Substitutions in an antibody Fv directed at SdhE

A tryptophan is the only aromatic residue at this site on the FAD assembly factor SdhE from Stappiaceae. It lies on a largely helical surface, among many acidic side chains and a few basic and small nonpolar ones. All structures and binding effects described here are computed rather than measured, and may be mistaken.

Target sequence: MTAENPNTAVEGPLDPRRKRILFRSTHRGIREMDILLGGFIRQHVASLEDDELDEVEAMLDIPDQELYAWMTGRTQVPAKWDTALFRRILEFRKQQVAG

Starting Fv: VH: QVQLTESGPGLVAPSQSLSITCTVSGFNITLKIFHWVRQPPGKGLEWLVVIKGNEKEYYNSALKSRLSISKDNSKSQVFLKMNSLQTDDTAMYYCARGFFMGYWGQGTTLTVSS VL: DIELTQSPATLSVTPGDSVSLSCRASQSIGSDLHWYQQKSHESPRLLIKYATQRESGIPSRFSGSGSGTDFTLSINSVETEDFGMYFCQQSEDQPATFGGGTKLEIK

A model of the two together, with the target as the first chain:
Amino acid sequence: MTAENPNTAVEGPLDPRRKRILFRSTHRGIREMDILLGGFIRQHVASLEDDELDEVEAMLDIPDQELYAWMTGRTQVPAKWDTALFRRILEFRKQQVAG
Amino acid sequence: QVQLTESGPGLVAPSQSLSITCTVSGFNITLKIFHWVRQPPGKGLEWLVVIKGNEKEYYNSALKSRLSISKDNSKSQVFLKMNSLQTDDTAMYYCARGFFMGYWGQGTTLTVSS
Amino acid sequence: DIELTQSPATLSVTPGDSVSLSCRASQSIGSDLHWYQQKSHESPRLLIKYATQRESGIPSRFSGSGSGTDFTLSINSVETEDFGMYFCQQSEDQPATFGGGTKLEIK
């Protein structure tokens, strides 16, 4: 039921910044990271606000092995990265793993 | 387009408590990151505290026992409280927003004096 | 706490000069170093984030470099609106800390 008249709920054109973030998050080279981070970004990048885009861009500069270790709980998330956005990404991963 | 406006009491006596408010216009603050930073007259910047949107709070370790940060999402306000004020707490107090502190208010002056 | 040491404390230059401002960290902070400008009677303004990334709206004459412990803010061809204070700030560890600042003033 489309209460708002969006027919193909078109993804709409993404601006260049969001396109770059989506590309970087899905082409990291480690399959697990493509699934975890890339999956979240694919689903949410259109709705992230500028502050959240800043955080994601910084997160994408983290070496994959380190970021993966935090996301899987092998090492503790540093205080710097203990943010509402990072927790949303962790929750997204839990939903993917539970399935 | 996003604006941060600090407001506070201006002048307080030693040993009193401070409450400064950062009013945010232009967006929902629920998941946003906010900092408080102060600058004594003629001196550099001192970071005080951050709240990270998931209610995680990290404090300047030297001031932690006297500081607290909170927010009211429905009013788009962020609060700094500081207890046991002394004259060396005299400073300009800024709120700043973002992971990299990209958005700053204009600041509010606090003078602690008898 | 991570200490940031900025040098020099003051740079006196003529508009058109190119300058470099130094920030040195007491321990490695990777690239978690950011630069702010503060003009007289104004709030700080973010110039460079994550050592090298110019914030949107910042003129291209500003650039940042360095990693680890040694960082530089460069201003090519200083303009009159560039005079003021410059601060570095680290976010690698808590508490976040600022350097003492470098004053850029007209010669």

Numbering is sequential along each chain. Binder residues are marked heavy or light, and unmarked residues belong to the target. Each step is compared with the baseline, the best design so far.

Step 1. With heavy Y58L, predicted binding is greatly weakened relative to the baseline. This CDR-H2 tyrosine rests against A79 and hydrogen-bonds to D82, whereas the leucine variant has no reliable pose. Leucine offers neither a flat ring nor a hydroxyl, so either loss could be responsible.

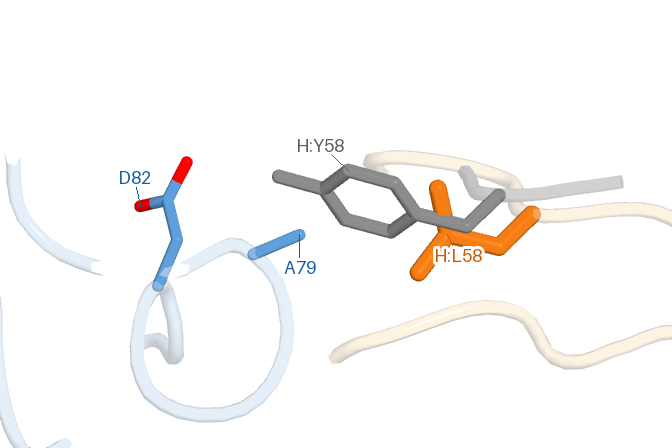
Heavy Y58L near A79 and D82, with the old side chain gray, the new one orange and target residues blue. Dashes in these pictures mark polar contacts in a single prediction; the description keeps to bonds found in a majority of the models.

Step 2. Heavy F100I, heavy Y103I and light D32T yield a much looser predicted binder. In CDR-H3, heavy F100 lies against D54 and A58, and heavy Y103 grazes D50 and D51. In CDR-L1, light D32 forms a salt bridge with K80. The variant cannot be placed confidently, and the loss cannot be assigned to any one substitution.

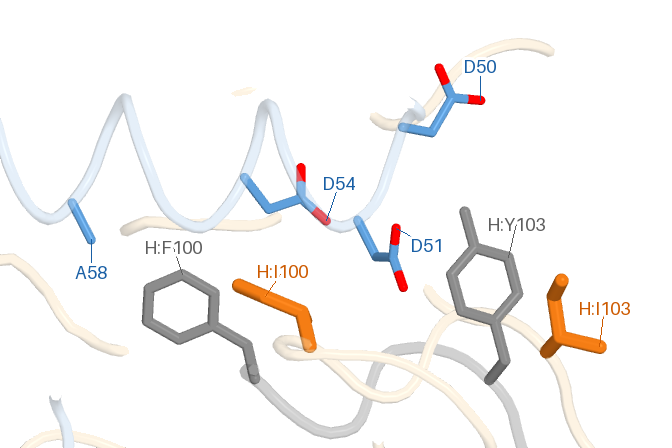
Heavy F100I and Y103I with target D50, D51, D54 and A58.

Step 3. The binder is altered by heavy L31E, heavy N54Y and light D32R, and its predicted grip loosens sharply. Heavy L31 in CDR-H1 contacts A84, and heavy N54 in CDR-H2 contacts A84 and R87. No dependable pose emerges, although an arginine facing K80 plausibly turns attraction into repulsion.

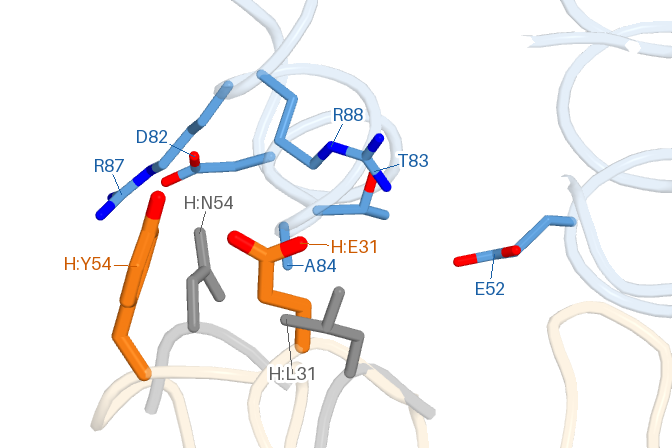
Heavy N54Y and L31E with target E52, A84, R87 and R88.

Step 4. For heavy K32F, Y58L and F100L, the prediction is weaker binding. The placement is again uncertain. Phenylalanine cannot keep the salt bridge from heavy K32 to E49, but heavy Y58L is already damaging alone, so little can be inferred about its companions.

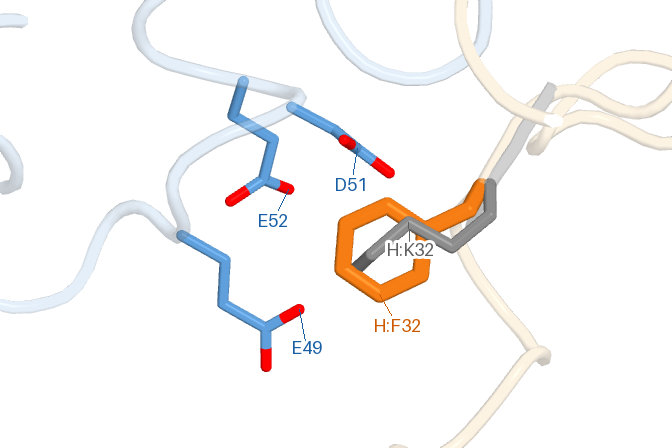
Heavy K32F, laid onto the earlier pose, with target E49, D51 and E52.

Step 5. Light D32F yields a tighter predicted binder and becomes the baseline. The salt bridge to K80 gives way to a ring lying against A58, K80 and W81. Covering this patch, which includes the lysine's hydrocarbon stem, appears to be worth more than the charge pair. Light Y50 also gains a hydrogen bond to D61, while heavy F100 leaves A58 and heavy K52 loses its bond to the K80 backbone.

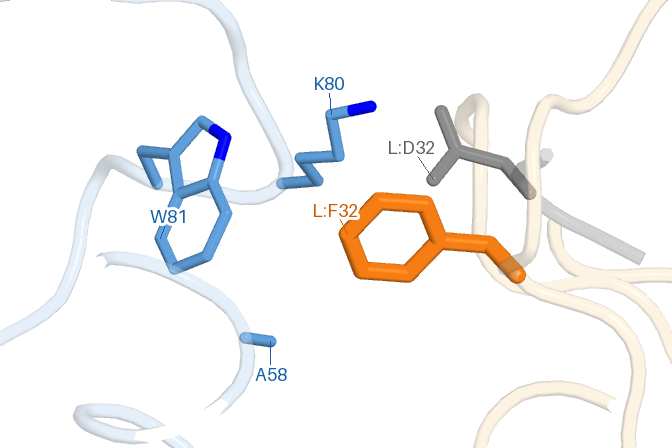
Light D32F with target A58, K80 and W81.

Step 6. Heavy I33F, heavy F99L and light E92I greatly loosen the modelled grip. In the baseline, heavy I33 skims E55 and T83, heavy F99 meets E55 and W81, and light E92 in CDR-L3 pairs with K80. Crowding, the lost ring or the lost charge might each explain why no clear pose is found.

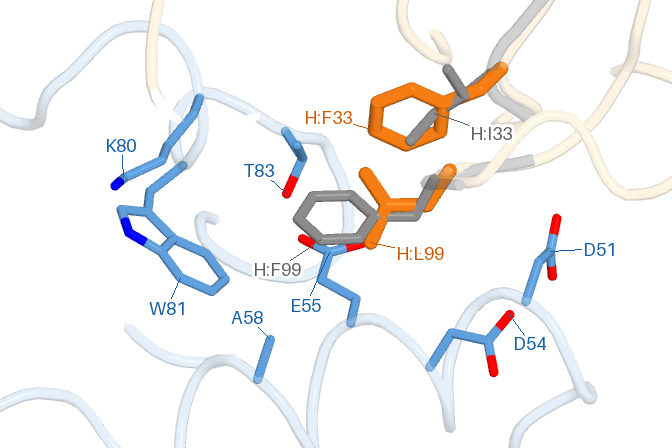
Heavy F99L and I33F, laid onto the earlier pose, with target E55, W81 and T83.

Step 7. With heavy L31P, heavy K52G and light E92Q, predicted binding falls far below the baseline. Glycine removes the side chain that bonds to the A79 backbone, glutamine neutralizes the partner of K80, and proline constrains the loop beside A84. The pose is too uncertain to separate these effects.

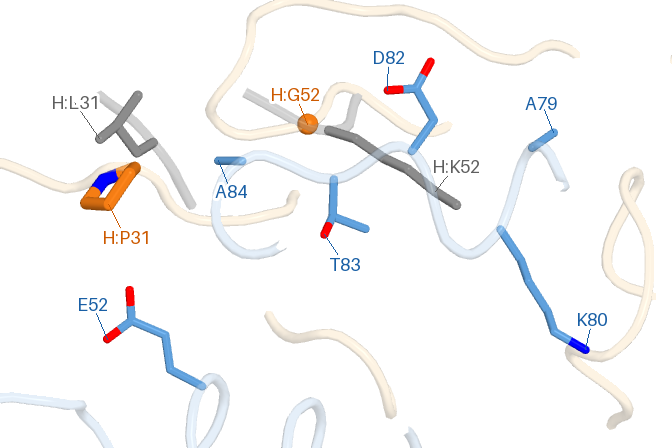
Heavy K52G and L31P with target A79, K80 and A84.

Step 8. Heavy K52P, light E92Y and light Q94A yield a far looser predicted binder, with no settled placement. Proline cannot donate a hydrogen bond to A79, and alanine shortens the light Q94 side chain that rests on the same residue. The salt bridge to K80 is again forfeited.

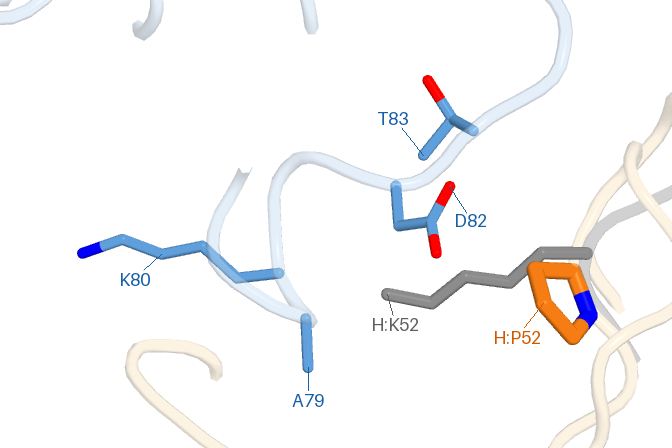
Heavy K52P, laid onto the earlier pose, with target A79, K80, D82 and T83.

Step 9. The binder receives heavy L31V, K52R and F99M, and its computed grip loosens markedly. These substitutions are fairly conservative, yet no trustworthy pose results. Shape may matter: valine is shorter beside A84, arginine bulkier at the A79 backbone, and methionine has no ring to set against W81.

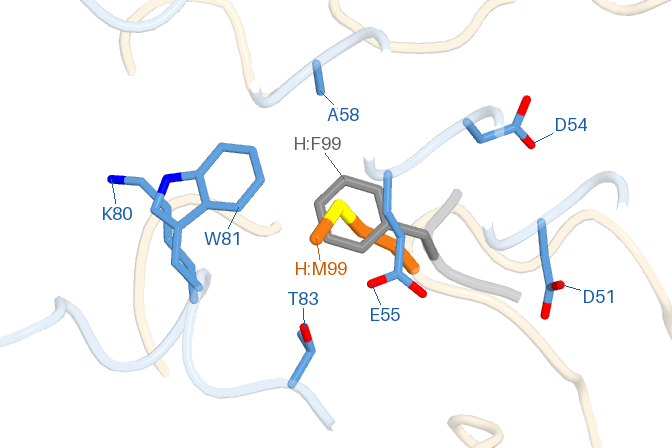
Heavy F99M with target E55, K80 and W81.

Step 10. For heavy K32N, heavy K52I and light E92Y, predicted binding is much weaker. The substitutions remove the charges paired with E49 and K80 and the donor to the A79 backbone. The variant's position is unresolved, leaving the individual costs unknown.

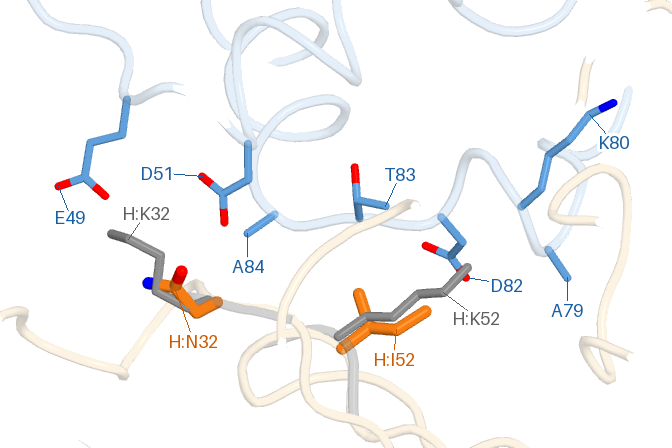
Heavy K52I and K32N, laid onto the earlier pose, with target E49, D51, A79 and K80.

Step 11. Heavy K52Q, N54E and F100L yield a tighter predicted binder, and all are carried forward. Heavy Q52 keeps the bond to the A79 backbone, adds one to the D82 backbone and lies against T83. Its amide, both donor and acceptor, plausibly suits this stretch of main chain. Heavy position 54 has no stable contact before or after, and heavy L100 still meets D54. Salt bridges appear from heavy K32 to E52 and from heavy R97 to E49, while light Y50 releases D61. The credit belongs to the group.

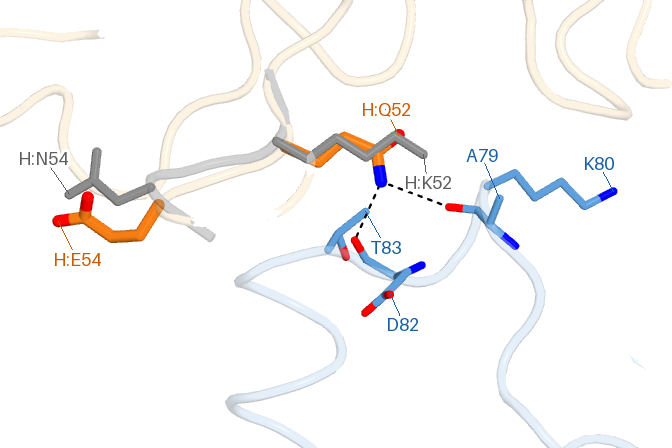
Heavy K52Q and N54E with target A79, K80, D82 and T83.

Step 12. Heavy K56S, light S31K and light S91N tighten the predicted grip and enter the baseline. Heavy position 56 trades its salt bridge with D82 for hydrogen bonds to D82 and R87. A small neutral hydroxyl may suit these opposite charges better than lysine does, though it is not tested alone. Light position 31 still lacks a lasting contact, and light 91 still only brushes K80. Elsewhere, heavy L31 reaches L85, heavy F99 reaches K80, and heavy E54 gains a backbone hydrogen bond with R87.

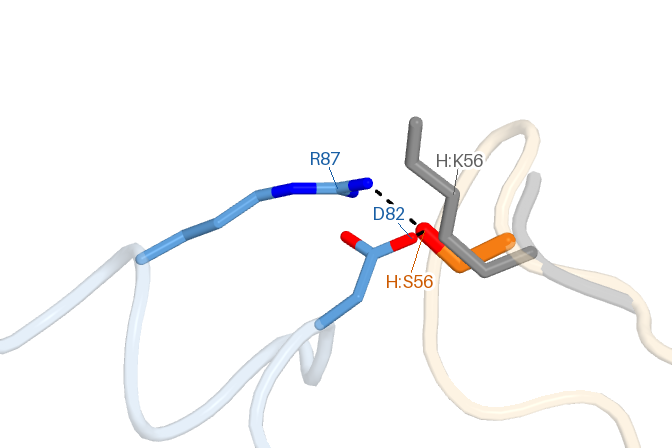
Heavy K56S with target D82 and R87.

Step 13. With heavy L31W, heavy Y103W and light E92L, predicted binding is greatly weakened. Heavy W31 keeps A84 and R88 but loses L85, and heavy W103 extends from D51 to D50. Light L92 only grazes K80, and the bridge from heavy K32 to E49 also disappears. Added bulk apparently does not offset the lost fit and charge pairing.

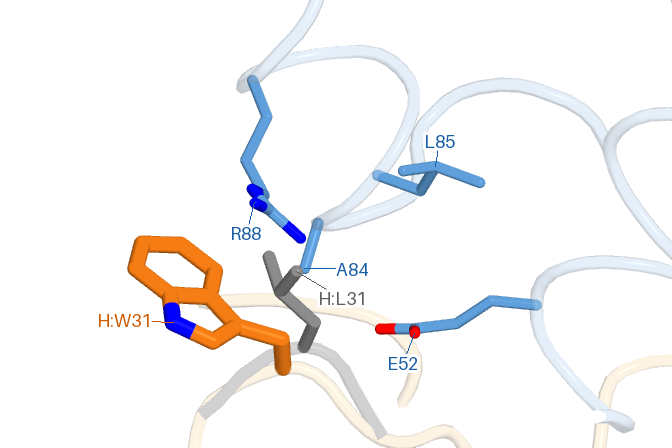
Heavy L31W with target E52, A84, L85 and R88.

Step 14. Heavy F27V, heavy K32S and light Y50G yield a predicted binder roughly equivalent to the baseline, which is retained. Serine gives up the salt bridges to E49 and E52, and glycine abandons A58 and the D54 backbone. Meanwhile heavy V27 settles against E49, heavy L31 reaches E52 and heavy F99 reaches A58. The lost contacts may be dispensable, or these gains may compensate.

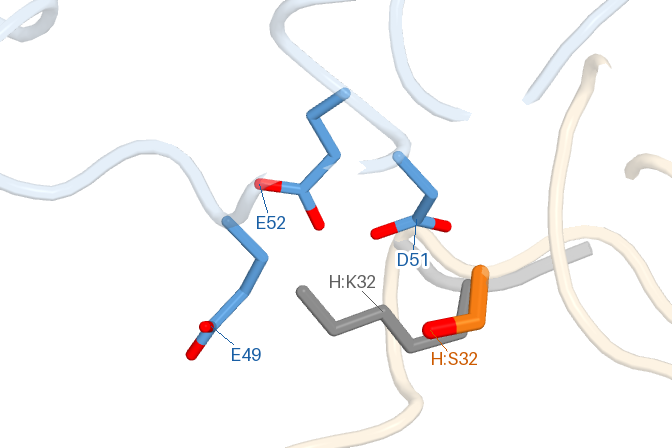
Heavy K32S with target E49, D51 and E52.

Step 15. The binder is altered by heavy G98L, and its predicted grip loosens greatly. The CDR-H3 glycine scarcely meets D51, whereas leucine presses against it. Heavy L31 loses L85, heavy K32 draws back from E52 and heavy S56 releases R87. A bulky nonpolar group beside a carboxylate may displace the loops, or CDR-H3 may need glycine's flexibility.

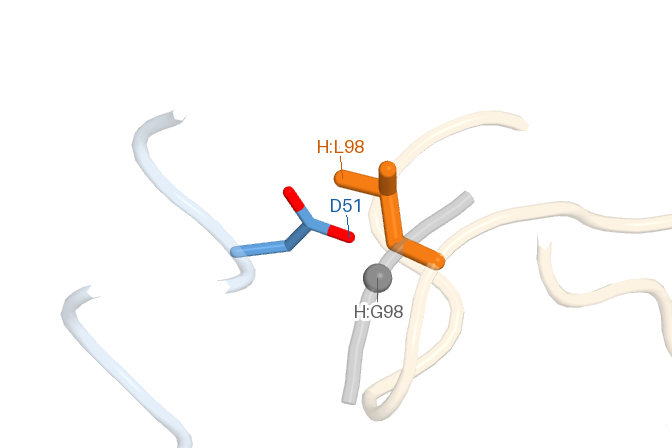
Heavy G98L with target D51.

Step 16. For heavy T30V, heavy Y58F and light F32V, predicted binding is about unchanged, and the baseline stands. Heavy position 30 remains marginal to A84 and R88. Heavy F58 keeps A79 but loses D82, which suggests, together with step 1, that the ring matters more than the hydroxyl. Light V32 loses A58, K80 and W81. Given step 5, the contacts do not readily explain this tolerance, although heavy Q52 gains a bond to the K80 backbone.

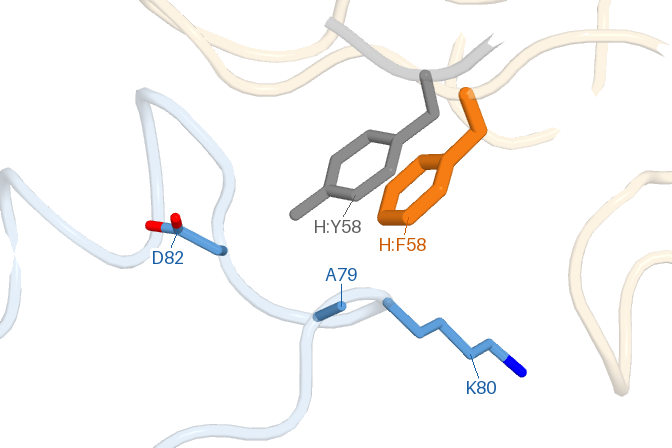
Heavy Y58F with target A79, K80 and D82.

The best design is that of step 12, carrying heavy K52Q, N54E, K56S and F100L with light S31K, D32F and S91N. Its modelled interface is confident, and it is predicted to bind far better than the starting Fv.

Final Fv: VH: QVQLTESGPGLVAPSQSLSITCTVSGFNITLKIFHWVRQPPGKGLEWLVVIQGEESEYYNSALKSRLSISKDNSKSQVFLKMNSLQTDDTAMYYCARGFLMGYWGQGTTLTVSS VL: DIELTQSPATLSVTPGDSVSLSCRASQSIGKFLHWYQQKSHESPRLLIKYATQRESGIPSRFSGSGSGTDFTLSINSVETEDFGMYFCQQNEDQPATFGGGTKLEIK

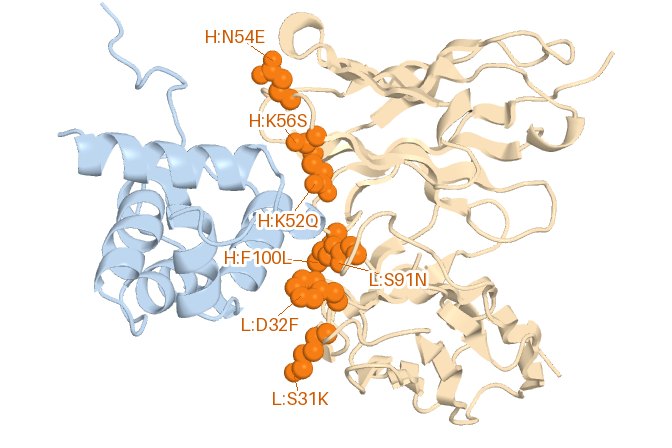
The final complex, with the target pale blue, the binder pale orange and side chains that differ from the start as orange spheres.

The predictions favor a binder that closely follows the target from A79 to R88. This means an aromatic ring at heavy 58 against A79, glutamine at heavy 52 for the exposed backbone, serine at heavy 56 between D82 and R87, and leucine at heavy 31 over A84 and L85. Around K80 and W81 they favor phenylalanine at heavy 99, glutamate at light 92, and phenylalanine over aspartate at light 32, although valine is tolerated there in combination. On the acidic side, heavy R97 pairs with E49 and D51 and light K49 with D54, but neither is varied.

The clearest changes to avoid, each tested alone, are leucine in place of the ring at heavy 58 or of the glycine at heavy 98. Every variant that replaces heavy L31, heavy F99 or light E92 is also predicted to bind much more weakly, though always alongside other substitutions.